Client: My target is a TPR repeat-containing protein from Verrucomicrobiota: MAQRGNYDFEIGFFEDLHKRMPKDIRTASILAHLYTETGRIDEGLKIDRKLVRLMPEDPVAHYNLACSLALKERLADAVQALRRAVELGYKDYAWMRKDPDLRWLQEDPKFIEFLQELGIG

My starting design is a 90-residue minibinder: SSIRSLRKFRFNARFEPIGNPKALIILEQIELLIDIYKDRIEEEDSEDDKKYLAELNELEASVEANADNLSDEYVEEAREKLKELKKKLK

Co-folded model of the target and the binder:
Amino acid sequence: MAQRGNYDFEIGFFEDLHKRMPKDIRTASILAHLYTETGRIDEGLKIDRKLVRLMPEDPVAHYNLACSLALKERLADAVQALRRAVELGYKDYAWMRKDPDLRWLQEDPKFIEFLQELGIG
Amino acid sequence: SSIRSLRKFRFNARFEPIGNPKALIILEQIELLIDIYKDRIEEEDSEDDKKYLAELNELEASVEANADNLSDEYVEEAREKLKELKKKLK
Repeated sequence: MAQRGNYDFEIGFFEDLHKRMPKDIRTASILAHLYTETGRIDEGLKIDRKLVRLMPEDPVAHYNLACSLALKERLADAVQALRRAVELGYKDYAWMRKDPDLRWLQEDPKFIEFLQELGIG
Repeated sequence: SSIRSLRKFRFNARFEPIGNPKALIILEQIELLIDIYKDRIEEEDSEDDKKYLAELNELEASVEANADNLSDEYVEEAREKLKELKKKLK
């Protein structure tokens, strides 16, 4: 638990670079990941929304947005983002069933219906 | 493994075999600084910036070689070097 959150230096480093280069995808992506990994979900969600604006056709950006929304228990919005990711070419449906970031979706009727539409069961 | 941005980050072919998350993050910090220093050197051919770029390249090789065995002391030394080299940008 405590060891997982020891990324304070790295977060500060990428925060500084994100300010310097606010449209740099690599910096924003790593920063969003670190926020989410350390439990700063609102901060990660904010950057995930920005990443979707910067890369509106990237299926991974929409998948990551769905993860942040699901972690905030905004389940309907999360399913919509997953649907968009799949429409854009996201294919790793097995991971959707196993991803700990999507754990609150696994029993959600709309998510189960979405998986059935994809032929996953 | 559940890390969405790191999953895309892990698919960076150069660093993909490295499974230690701290090593991966350090390598990305180094690569970002390398890119910044290369841009600076192209704009102004600074001998100091060439020296700092060389230090970054050496640090990168060292992290890659020790990625599976990073001690806390090594990580702190790498962090201090990265802090120093980022500070030189200002």

Where do they meet?

Consultant: The binder's first helix lies across target F13, F14, L17 and I30. Its third helix covers target F9 and F13 and forms salt bridges with E10 and D16, while its N-terminal loop reaches target W95. All structures and outcomes here are computed predictions, plausible but unconfirmed by measurement.

Client: Binder L32 rests against target F14, L17 and R26. What happens to binding with L32→I?

Consultant: Predicted binding increases, and this mutant becomes the working design. Isoleucine keeps the same neighbours, so the contacts don't explain the gain. Branching closer to the backbone may simply fit better.

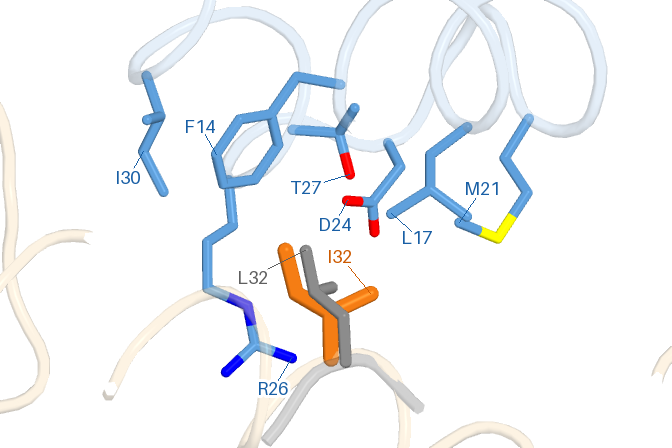
L32→I near target F14, L17 and R26, with the old side chain gray, the new one orange and target residues blue. Only one of the repeated predictions is pictured each time, with dashes for its possible hydrogen bonds; only those that persist from model to model count as bonds in the text.

Client: Binder Q29 touches target F13 and F14, while A65, in the second helix, has no steady partner. How would binding shift with Q29→A + A65→K?

Consultant: It is predicted to strengthen, and both mutations join the working design. A29 still meets both rings, and K65 makes no lasting contact. Binder I25, I32 and L82 gain contacts with target I30, T27 and F9, respectively. A small nonpolar residue may let the helix settle closer, though neither mutation can be credited alone.

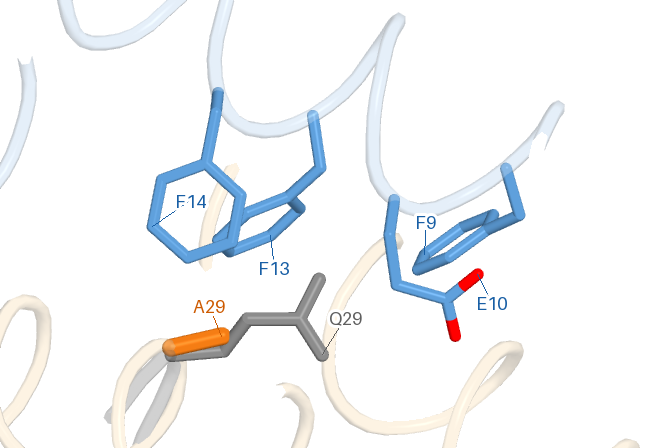
Q29→A beside target F13 and F14.

Client: In the binder's loop, I3 has no steady contact and L6 touches target W95. Would I3→P + L6→V make a stronger or weaker binder?

Consultant: Neither; the prediction is comparable, so the working design stands, as it does after any tie. Neither new residue engages the target. The binder shifts, and its K8 loses target N64 and D101, suggesting that these loop contacts are dispensable.

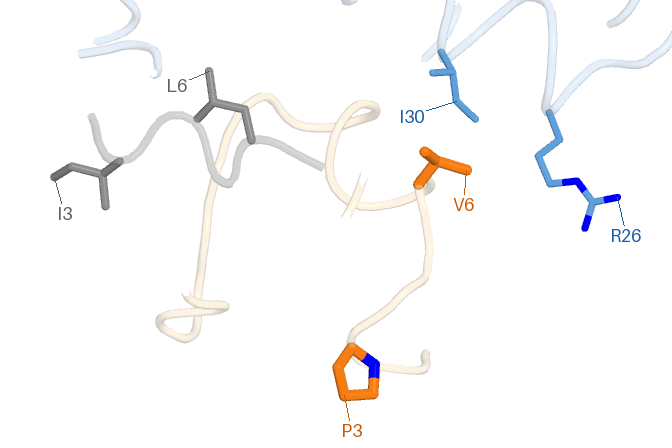
I3→P + L6→V, with the old binder overlaid on the new pose and target R26 and I30 drawn.

Client: Binder I25 sits against target E10, I30 and L34. Is I25→V predicted to improve on the working design?

Consultant: No, it is roughly equal. Valine keeps target E10 and L34 and trades I30 for Y7, so a smaller branched hydrophobe seems sufficient.

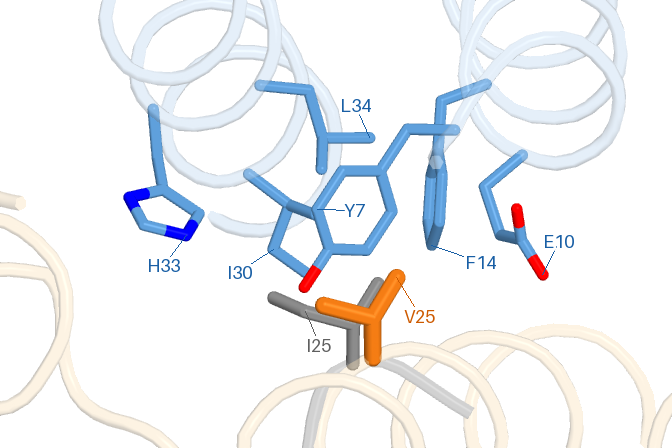
I25→V among target Y7, E10, I30 and L34.

Client: Binder K22 hydrogen-bonds to the backbone of target N6 and leans on Y7. Does binding rise after K22→L?

Consultant: No, predicted binding stays flat. Leucine touches target Y7 and E10, perhaps making up in packing for the lost hydrogen bond.

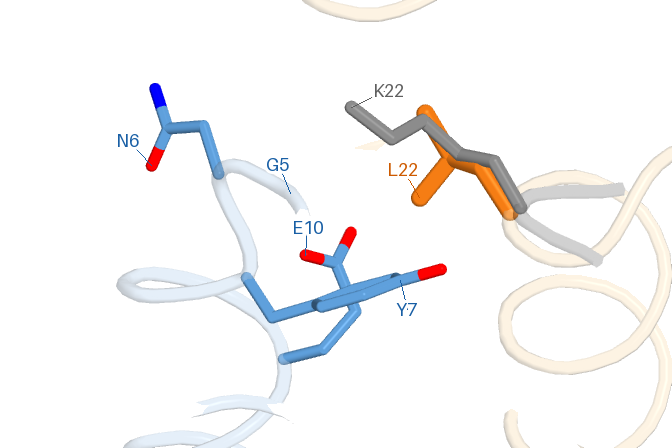
K22→L near target N6, Y7 and E10.

Client: Binder R4 has no regular partner on the target. Can R4→Q be regarded as beneficial?

Consultant: No, it is predicted to be inconsequential. Glutamine reaches target W95, but a contact from a presumably mobile loop may be worth little.

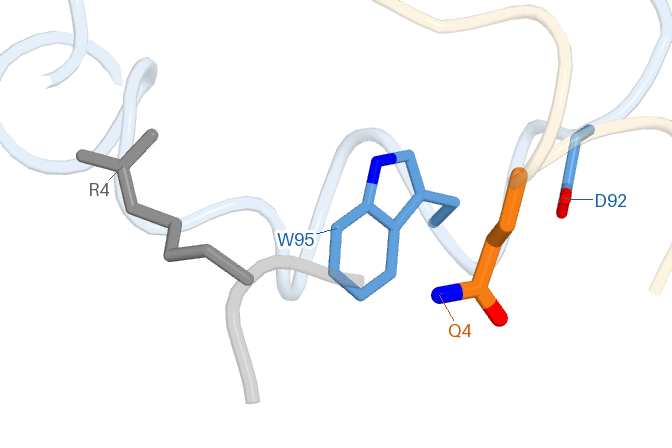
R4→Q near target D92 and W95, with the old binder overlaid on the new pose.

Client: Binder R7 now lacks a steady contact, while K22 meets target N6 and Y7. What happens with R7→T + K22→L?

Consultant: Computed binding stays put. T7 is unengaged, and L22 again meets target Y7 and E10. The binder repositions and loses loop contacts with target S29, N64 and D101, again at no apparent cost.

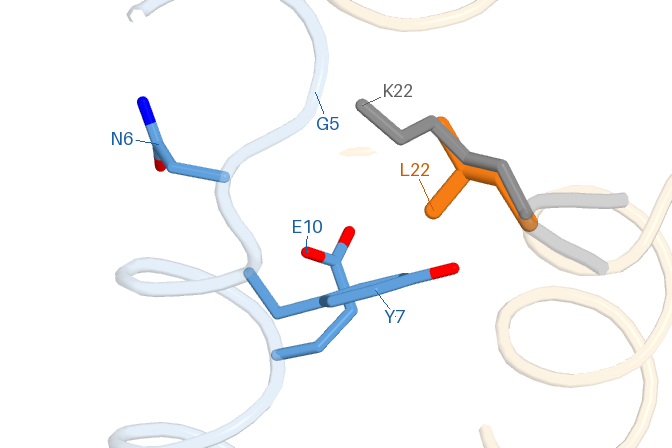
K22→L beside target G5, N6, Y7 and E10.

Client: Binder K8 makes a backbone hydrogen bond with target N64 and salt bridges with D99 and D101. How would binding shift with K8→I?

Consultant: It is not expected to shift. Isoleucine exchanges those interactions for contact with target S29, and the first helix loses some packing. The salt bridges may barely repay the cost of taking their charges out of water.

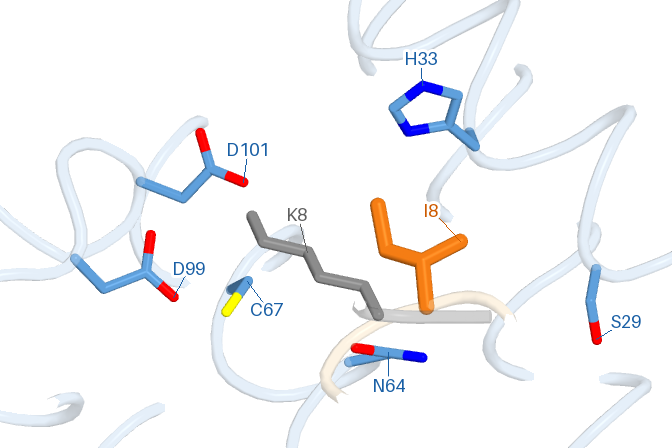
K8→I with target S29, N64, D99 and D101.

Client: Binder R10 pairs with target D58, and I32 contacts target F14, L17, R26 and T27. Is R10→K + I32→F stronger or weaker?

Consultant: Weaker, by prediction, so it is dropped. K10 loses the salt bridge and only grazes target R26, while F32 keeps isoleucine's neighbours. Binder E28 gains a salt bridge with target R26, but other loop contacts disappear, and binder K86 and K90 approach the similarly charged target R20. The ring may be too bulky to seat the helix well, though the two mutations aren't separated.

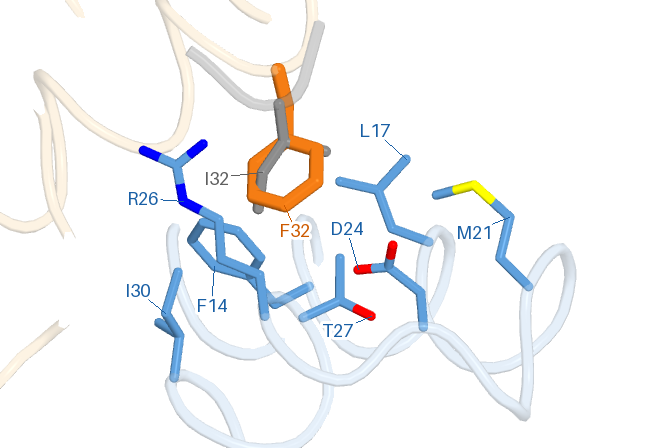
I32→F among target F14, L17, R26 and T27.

Client: Binder E31 just brushes target R26, and L82 lies against target F9 and F13. Is E31→L + L82→H an improvement?

Consultant: No, it is a large predicted step backward. Both residues keep their neighbours, while the loop's salt bridges to target D58 and D101 vanish. Polar histidine may suit the aromatic patch poorly, or losing the negative charge near target R26 may hurt, or both.

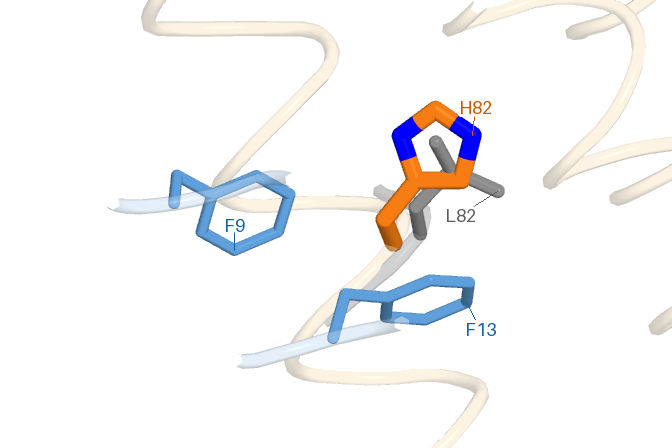
L82→H against target F9 and F13.

Client: With binder E31 again at the edge of target R26, and I32 against target F14, L17, R26 and T27, does binding rise after E31→N + I32→Y?

Consultant: No, predicted binding falls sharply. N31 hydrogen-bonds to target R26, but Y32 leaves target F14 for M21. The binder moves, separating its I25 from target I30 and its I36 from M21. Crowding would fit both aromatic mutants at position 32, although this one also removes the charge at 31.

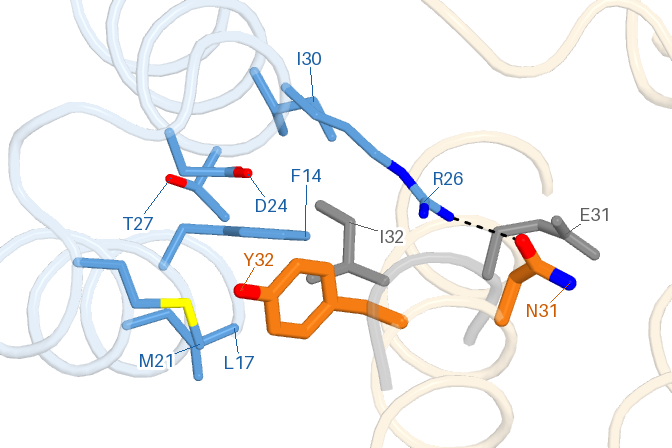
E31→N + I32→Y near target F14, L17, M21 and R26.

Client: Binder R10 has that salt bridge with target D58. Is R10→H beneficial?

Consultant: No, it makes no real difference to the prediction. Histidine touches target V60 instead. The bridge therefore looks replaceable, which hints that F32 is the problem in R10→K + I32→F.

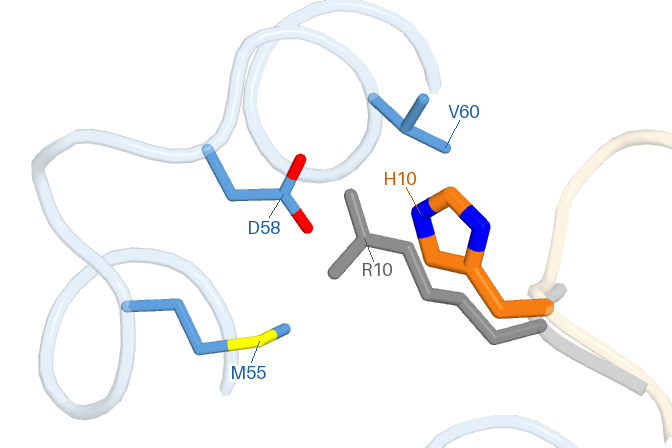
R10→H near target M55, D58 and V60.

Client: Binder R4 is unengaged, and L89 rests on target R20. What happens with R4→M + L89→V?

Consultant: Modelled binding holds level. M4 finds target W95, V89 only skims target R20, and binder K86 adds contact with target L17. These changes may be too minor to matter, or may cancel.

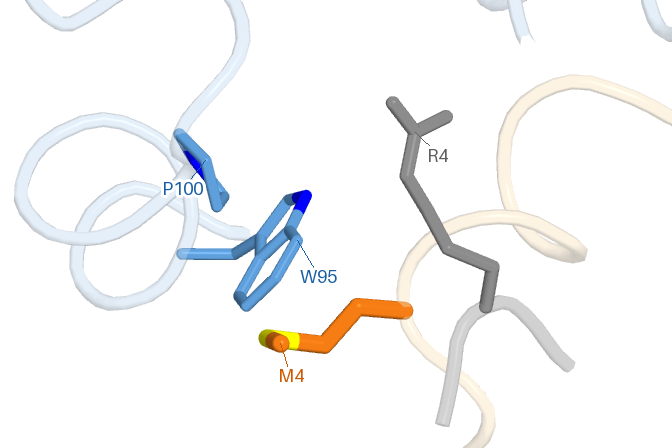
R4→M near target W95 and P100, with the old binder overlaid on the new pose.

Client: Back to binder I25, which touches target E10, I30 and L34. How would binding shift with I25→D?

Consultant: It is predicted to weaken greatly. Aspartate loses target I30 and L34, keeping only the negatively charged E10. The binder shifts and its loop contacts rearrange. Since valine is tolerated, the likely cause is a negative charge placed against hydrophobic residues and next to another acid.

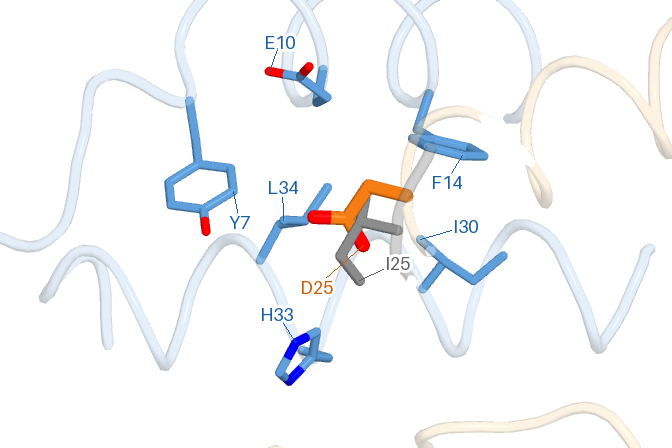
I25→D among target E10, F14, I30 and L34.

Client: Binder L6 contacts target W95. Would L6→I be stronger or weaker?

Consultant: Neither; predicted affinity is much as before. Isoleucine has no steady hold on the target, suggesting that the tryptophan contact contributes little.

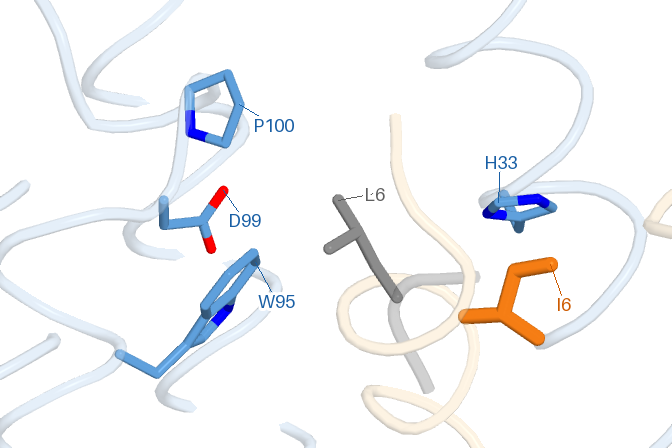
L6→I with target H33, W95, D99 and P100.

Client: Binder K8 engages target N64, D99 and D101, and binder F9 touches target S29, I30 and H33. Is K8→R + F9→Y an improvement?

Consultant: No, the prediction is about equal. R8 keeps target N64 and D101, loses D99 and adds Y63 and C67. Y9 keeps target S29 and H33 but loses I30. These conservative mutations seem to trade contacts of similar worth.

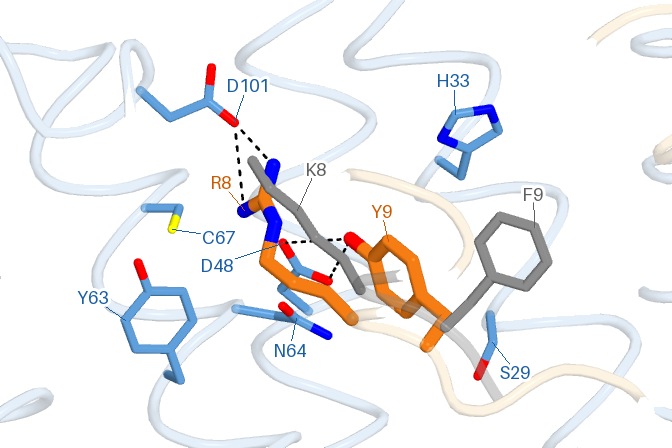
K8→R + F9→Y near target S29, H33, Y63, N64, C67 and D101.

Client: Binder L6 touches target W95, while K86 lies on target F13 and pairs with D16. Does binding rise after L6→E + K86→A?

Consultant: No, it is computed to stay flat. E6 has no stable partner, and A86 keeps only target F13. The first helix also loses some packing. The bridge to target D16 appears optional.

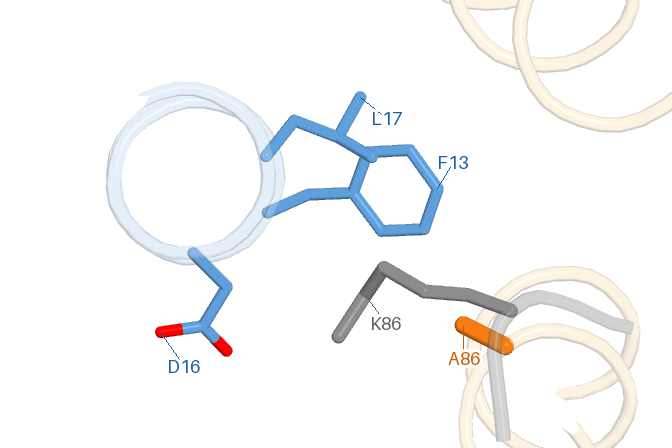
K86→A beside target F13, D16 and L17.

Client: Binder R4 has no lasting contact, and E31 only just reaches target R26. Can R4→L + E31→D be called beneficial?

Consultant: No, the predicted effect is negligible. L4 stays unengaged, D31 forms a salt bridge with target R26, and binder I32 loses target T27. Unlike the two damaging mutants involving position 31, this one keeps the acid. The charge may matter, but those mutants also alter L82 or I32.

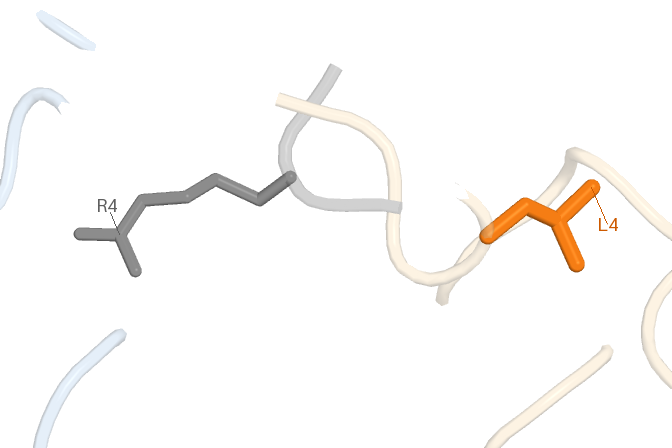
R4→L, with the old binder overlaid on the new pose and no target residue close enough to draw.

Client: Binder R79 hydrogen-bonds to the backbone of target N6, touches target F9 and pairs with E10; binder R4 has no steady partner. What happens with R4→K + R79→Y?

Consultant: Predicted binding stays about the same. K4 grazes target H33, while Y79 keeps target F9 and hydrogen-bonds to E10. Binder R10 loses target D58, but binder K22 takes over the salt bridge to E10, which may compensate.

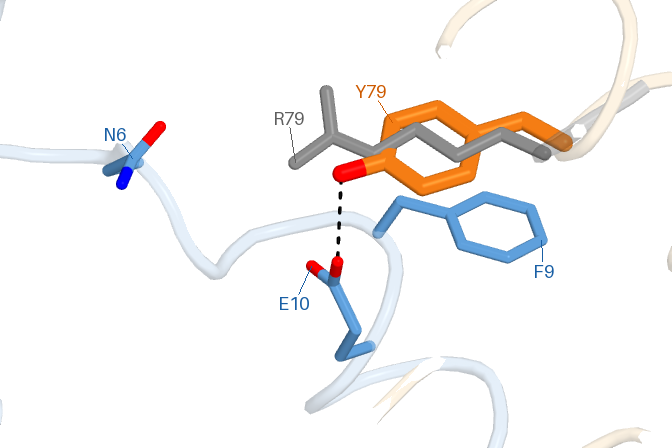
R79→Y near target N6, F9 and E10.

Client: Which design comes out best overall?

Consultant: The working design carrying L32→I + Q29→A + A65→K. It is predicted to bind better than the start, and its interface is modelled with confidence. Its sequence is: SSIRSLRKFRFNARFEPIGNPKALIILEAIEILIDIYKDRIEEEDSEDDKKYLAELNELEASVEKNADNLSDEYVEEAREKLKELKKKLK

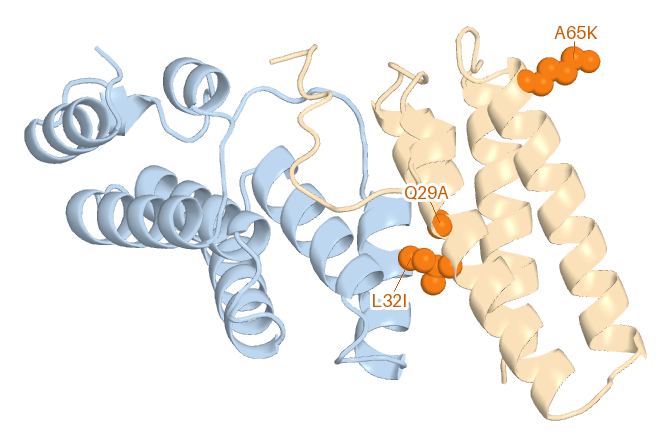
The final complex, with the target pale blue, the binder pale orange and the mutated side chains as orange spheres.

Client: So what does this target want from a binder?

Consultant: The predictions favor compact nonpolar side chains along the first helix. Binder position 25 suits isoleucine or valine beside target L34, and position 32 prefers isoleucine to leucine against target F14 and L17. Alanine fits at 29, over target F13 and F14, though its gain comes together with A65→K. They also favor keeping leucine at 82, against target F9 and F13, and an acid at 31, near target R26, both on evidence from paired mutations.

The clearest thing to avoid is aspartate at 25. Aromatic rings at 32 and histidine at 82 are suspect too, though never tested alone. The binder's loop and its charged residues at 22, 79 and 86 accept various changes without predicted gain, so the fit of the helices against the target's hydrophobic surface appears to carry the interface.